The target is COX assembly mitochondrial protein 1 from Schizosaccharomyces.

Target sequence: MHPHLDVNNQKQCADLIRALEECHKSFGKFFGECNTIKYELKACLTKDRNDKARLNRENARMRKKVIEENRKKEEIEERILTDRILQQERKKSHANEGAGDNNN

Starting minibinder: MDEEAREDFANQIEILSDEADLLAEYERNGGLDDEDLEEFVADMKEEGLADLEELAEEYGVSEDELEEVAQEMLDAFEAALDDD

The two are predicted to dock like this:
């Protein structure tokens, strides 16, 4: 299956270029008909680029969200582990702290 | 810069360079004259840089990194236009 979205835009623009080339061969340059084809070609190329750039930015935005959510999940898991370790060390310190208070 | 960010910037640069290749072909075949080419090139550069800046904001890249990839885009675009 061929990806048609970008190909369809490029096919339309290629058809406009061929029409412009034929227009110039038949002296259409001198009658303004070629100017209309030029404007349509510019619009076609601008649309094709904007569609591709927008899709690329949308994909990047989605990728960024996934990376950010994964980072947040990792931070939460690390915090949970750290809290367990600190609580275990606090319980250990309470047993030793009773002995350590006698040092003074 | 992340590898994913680098790939997305490369894709953005390729989008502009591919259209520059098309413009060069259109000029060579006589479809565009020099004045039309200059207008199309100026518009594509301005819009391509704006698209690149928007992508840079999505990834939060530094200003130095943005300047580097912007120069890469412009260099690739100019190279694609030159078929000397």
């Amino acid at each position: 299956m061929h990806p048609h979205l970008d190909v369809n835009n490029q096919k339309q623009c290629a058809d406009l270029i061929r029409a412009l080339e034929e227009c110039h061969k038949s002296f259409g340059k001198f009658f303004g008909e070629c100017n209309t084809i030029k404007y349509e070609l510019k619009a076609c190329l601008t649309k094709d680029r904007n569609d591709k750039a927008r899709l690329n930015r949308e994909n990047a935005r989605m990728r960024k969200k996934v990376i950010e959510e994964n980072r947040k999940k990792e931070e939460i898991e690390e915090r949970i582990l750290t809290d367990r370790i600190l609580q275990q060390e606090r319980k250990k310190s309470h047993a030793n702290e009773g002995a350590g208070d006698n040092n003074n | 810069m992340d590898e994913e960010a680098r790939e997305d910037f490369a894709n953005q640069i390729e989008i502009l360079s591919d259209e520059a290749d098309l413009l060069a072909e259109y000029e060579r075949n006589g479809g565009l004259d020099d004045e039309d080419l200059e207008e199309f090139v100026a518009d594509m550069k301005e819009e391509g840089l704006a698209d690149l800046e928007e992508l840079a904001e999505e990834y939060g890249v530094s200003e130095d990194e943005l300047e580097e990839v912007a120069q890469e885009m412009l260099d690739a675009f100019e190279a694609a236009l030159d078929d000397d």

All structures and binding changes described here come from a model's predictions, and none is measured.

The first mutant carries E58L, on the binder's second helix, where E58 forms a salt bridge with the target's R61. Predicted affinity is about the same, and the starting design remains the incumbent. The leucine lies against the target's A60, R61 and K64, so nonpolar contact may compensate for the lost charge pair.

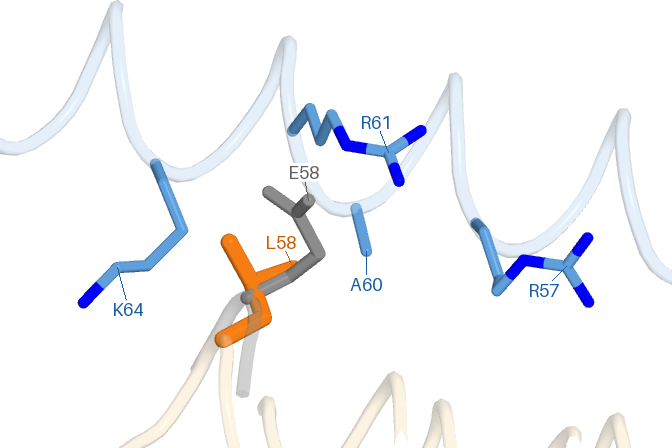
E58L near the target's R57, A60, R61 and K64, with the old side chain gray, the new one orange and target residues blue. Throughout, dashed lines are the polar contacts of just the one model drawn; the text counts only contacts that most of the models share.

E19D shortens a first-helix glutamate that makes a salt bridge and a backbone hydrogen bond with the target's R49. The prediction is essentially unchanged. Aspartate loses these contacts and stays near the target's like-charged D48, suggesting that this link to R49 is dispensable here.

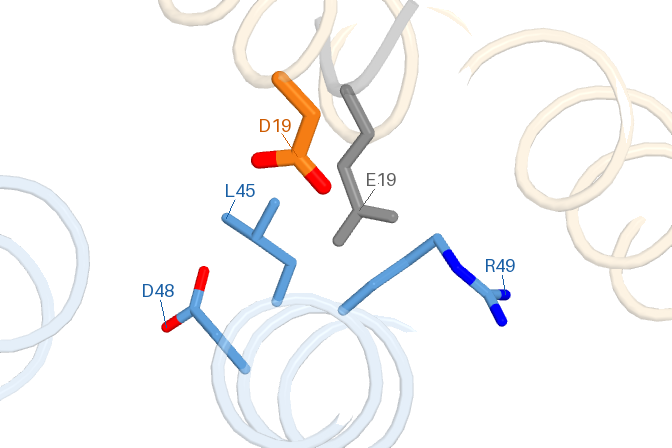
E19D with the target's L45, D48 and R49.

The next mutant combines E39Q and G48Q in the second helix, where E39 pairs with the target's K42 and G48 grazes its R49. It comes out behind in the prediction, with no reliable placement on the target. Either lost charge or added bulk could be responsible.

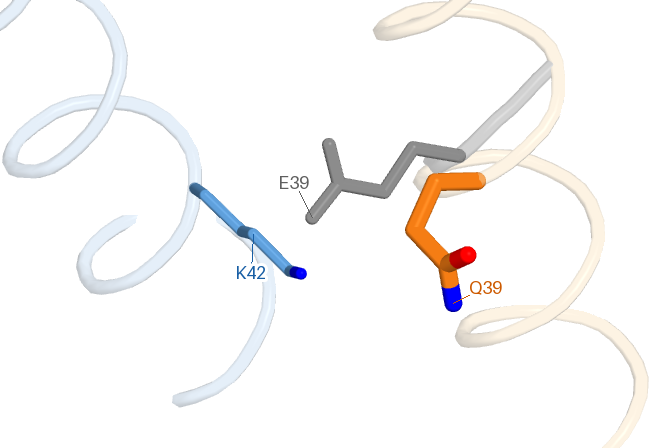
E39Q, overlaid on the incumbent's pose, with the target's K42.

G48R alone replaces that glycine beside the target's R49. Predicted affinity is lower, and the model cannot dock the mutant with confidence. A long, positive side chain may crowd or repel R49; crowding would also fit the preceding glutamine.

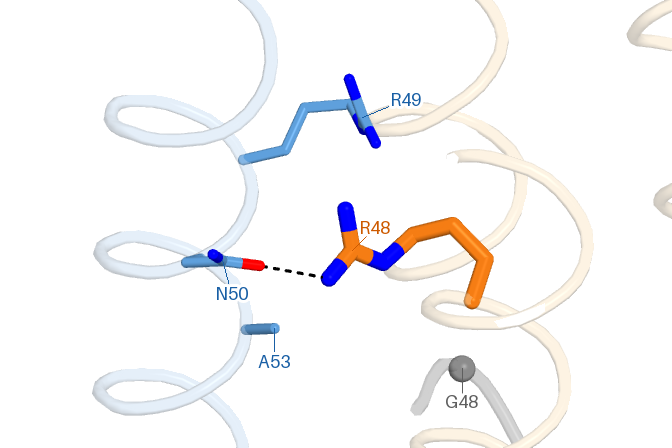
G48R with the target's R49, N50 and A53.

G31A changes a loop glycine that skims the target's L20 and H24, while E47D shortens a second-helix salt-bridge partner of its R49. The mutant draws level in the prediction and is not kept. Alanine makes only glancing contacts, and aspartate preserves the bridge.

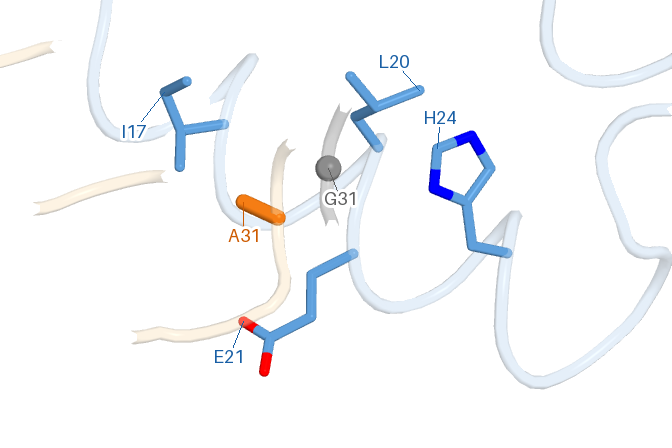
G31A with the target's I17, L20, E21 and H24.

E4R and Q12K both alter the first helix. E4 only brushes the target's R63, whereas Q12 rests against its A53 and hydrogen-bonds to N56. The pair falls behind in the prediction, and its position on the target is uncertain. Added positive charge may suit this basic stretch poorly, but the two changes cannot be separated.

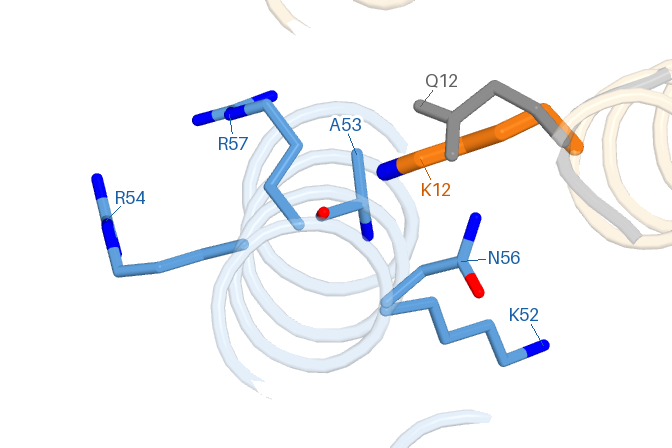
Q12K, overlaid on the incumbent's pose, with the target's K52, A53, N56 and R57.

F40H and E58D come together in the second helix. F40 nestles among the target's L41, K42 and L45, and E58 pairs with its R61. Predicted affinity drops, and no dependable complex emerges. Since position 58 tolerated leucine, suspicion falls on placing a polar histidine against the target's leucines, though this remains an inference.

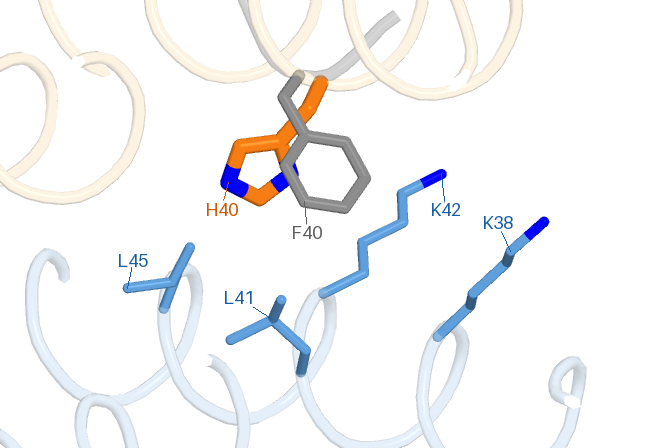
F40H with the target's K38, L41, K42 and L45.

S17E changes a first-helix serine that has no lasting contact with the target. The prediction holds steady. Glutamate finds no partner either, which probably explains the indifference.

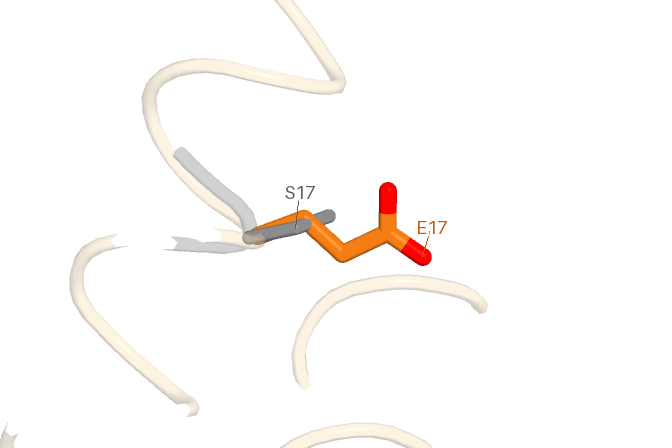
S17E, with no target residue close enough to be drawn.

M44L replaces a second-helix methionine lying against the target's L45. This mutant comes out ahead in the prediction and becomes the incumbent. The leucine meets the target's R49, as the binder's L16 now does too. An arginine has a hydrocarbon stem beneath its charged tip, and the leucines may supply it with a favorable nonpolar surface.

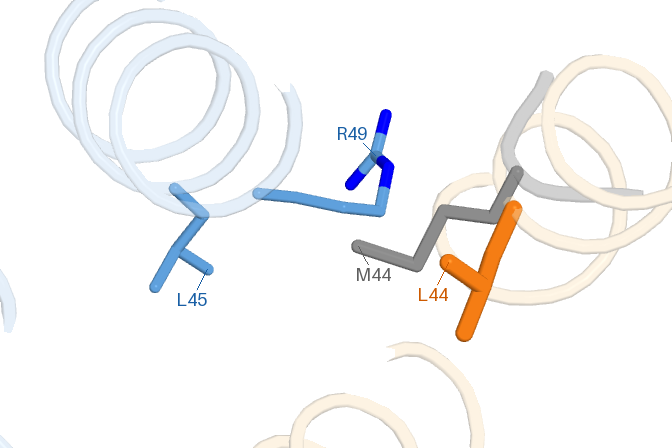
M44L with the target's L45 and R49.

L32V is paired with E47D. The loop residue L32 lightly touches the target's I17, L20 and L41, and E47 bridges to its R49. Predicted affinity is lower than the incumbent's. Valine has no steady partner, and although D47 keeps the bridge, the binder's L16 and L44 lose R49 and E19 loses its bridge. The shorter loop residue may let the binder shift, but it is not tested alone.

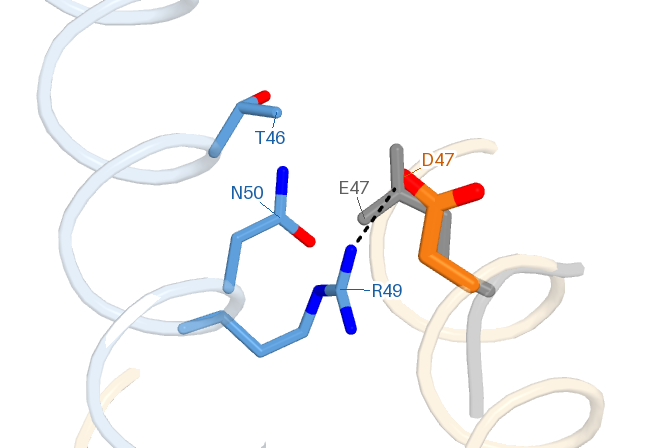
E47D with the target's T46, R49 and N50.

Y26W enlarges a first-helix aromatic residue that leans on the target's I17. The mutant finishes far behind in the prediction. Tryptophan reaches the target's L41 as well, but the binder's L16 leaves R49, and E19 moves near the target's acidic D48. The larger ring may disturb the fit further along the helix.

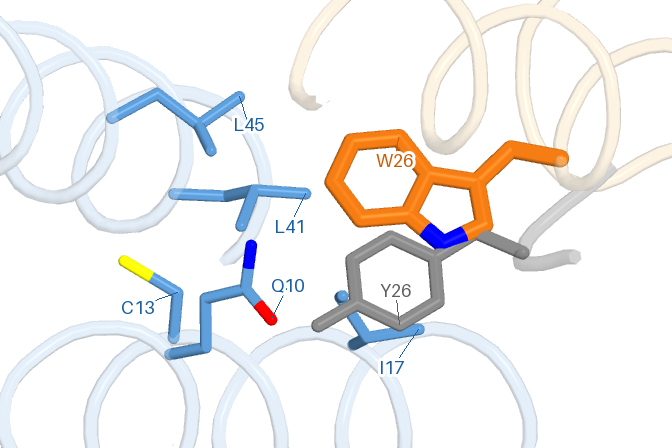
Y26W with the target's C13, I17, L41 and L45.

E27H changes a first-helix residue with no stable target contact, and E47D again shortens the partner of the target's R49. Predicted affinity is higher, and both changes enter the incumbent. Histidine stays clear of the target, while D47 lies against R49 and retains the bridge. The contacts do not clearly explain the gain, and E47D has now accompanied a tie, a loss and an improvement.

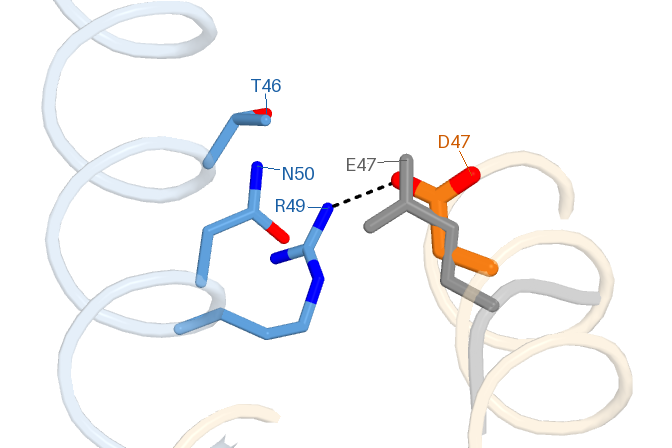
E47D with the target's T46, R49 and N50.

The following mutant has L16F and E54D. L16, in the first helix, touches the target's R49, and E54, in the second, pairs with its R57. The prediction shows a tie, so the incumbent stays. Phenylalanine extends to the target's A53, while aspartate touches R57 without a salt bridge. The effects may be small or may cancel.

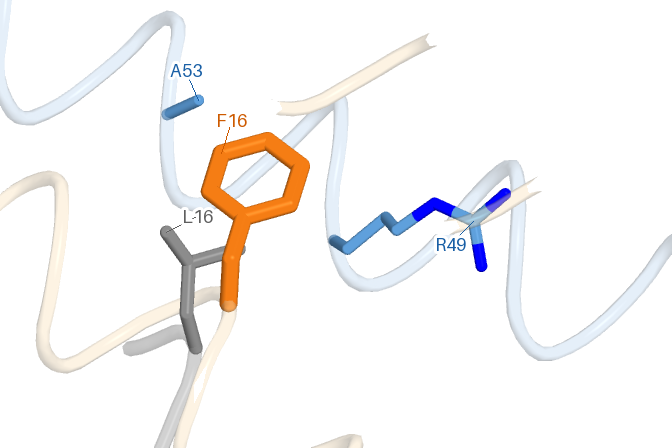
L16F with the target's R49 and A53.

E4D and L16M alter first-helix residues that contact the target's I67 and R49, respectively. Predicted affinity hardly moves, and neither is kept. Aspartate meets the target's R63 instead, and methionine stays against R49. Position 16 appears to accept various nonpolar side chains.

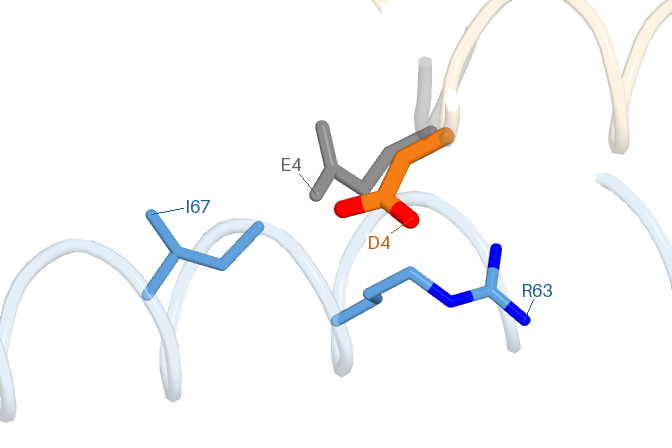
E4D with the target's R63 and I67.

E4D returns with E19K, replacing the glutamates that touch the target's I67 and bridge to its R49. Predicted affinity is much lower, and the model finds no convincing arrangement. Because E4D was tolerated in the preceding mutant, repulsion between the new lysine and R49 is the likelier cause. This fits E19D, which lost the bridge but kept the negative charge.

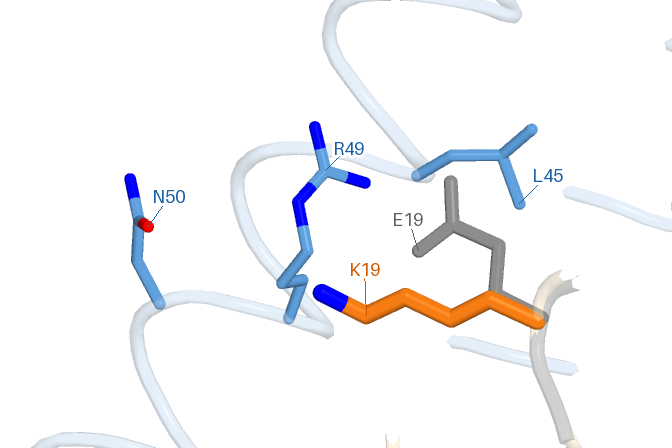
E19K, overlaid on the incumbent's pose, with the target's L45, R49 and N50.

Q12R is combined with G31Q. The binder's Q12 contacts the target's A53 and N56, and G31 passes lightly over its I17, L20, E21 and H24. The mutant comes out ahead in the prediction and takes over as incumbent. Glutamine settles against I17 and hydrogen-bonds to E21, plausibly anchoring the loop. Arginine keeps A53 despite approaching the like-charged R57, and the binder's E4 and D8 gain bridges to the target's K64 and R57. Either change could contribute, and positive charge at position 12 is evidently tolerable in this setting.

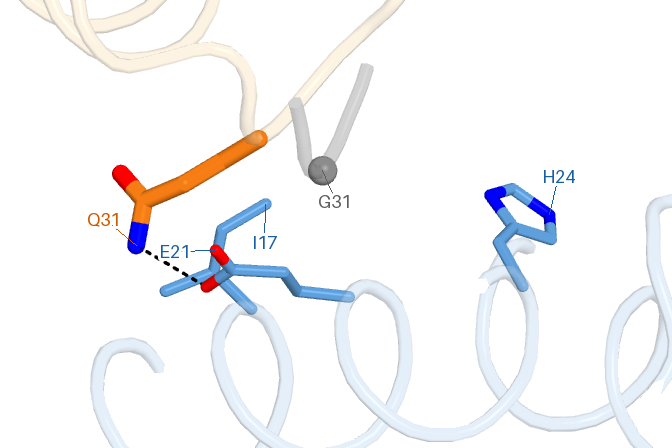
G31Q with the target's I17, E21 and H24.

Q31G and L44M restore two starting residues, replacing the glutamine that engages the target's I17 and E21 and the leucine against its R49. The result is far behind in the prediction. Glycine and methionine make only faint contact with those partners. This supports the value of Q31 and L44 together without dividing the credit.

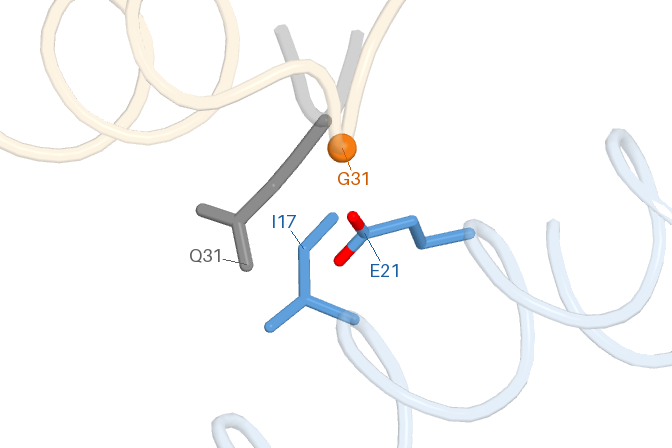
Q31G with the target's I17 and E21.

The best design overall carries Q12R, E27H, G31Q, M44L and E47D. Its modelled interface is confident, and its predicted affinity is much higher than that of the start.

Final sequence: MDEEAREDFANRIEILSDEADLLAEYHRNGQLDDEDLEEFVADLKEDGLADLEELAEEYGVSEDELEEVAQEMLDAFEAALDDD

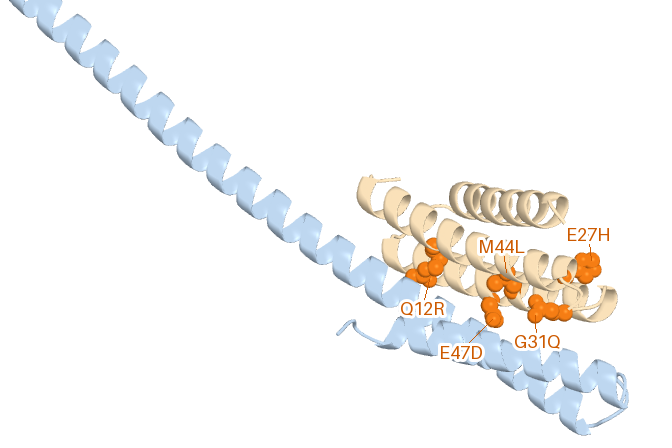
The final complex, with the target pale blue, the binder pale orange and side chains that differ from the start as orange spheres.

The predictions favor an acidic binder face with well-fitted nonpolar contacts. The target's R49 is central, with the binder's E19 and D47 supplying negative charge and I15, L16 and L44 lying against it. Leucine at position 44 has the clearest support from a single change. The binder's F40 covers the target's L41 and L45, while Y26, Q31 and L32 gather around its I17, with Q31 also hydrogen-bonding to E21. Acidic binder residues at 33, 35, 36, 39 and 43 meet the target's K29, K38 and K42, and those at 4, 7, 8 and 58 meet its R57, R63 and K64, although the salt bridge from 58 proved replaceable.

The predictions argue against tryptophan at binder position 26 and arginine at 48. Less certainly, because they were tried alongside other changes, they disfavor lysine at 19, histidine at 40, valine at 32 and glutamine at 48.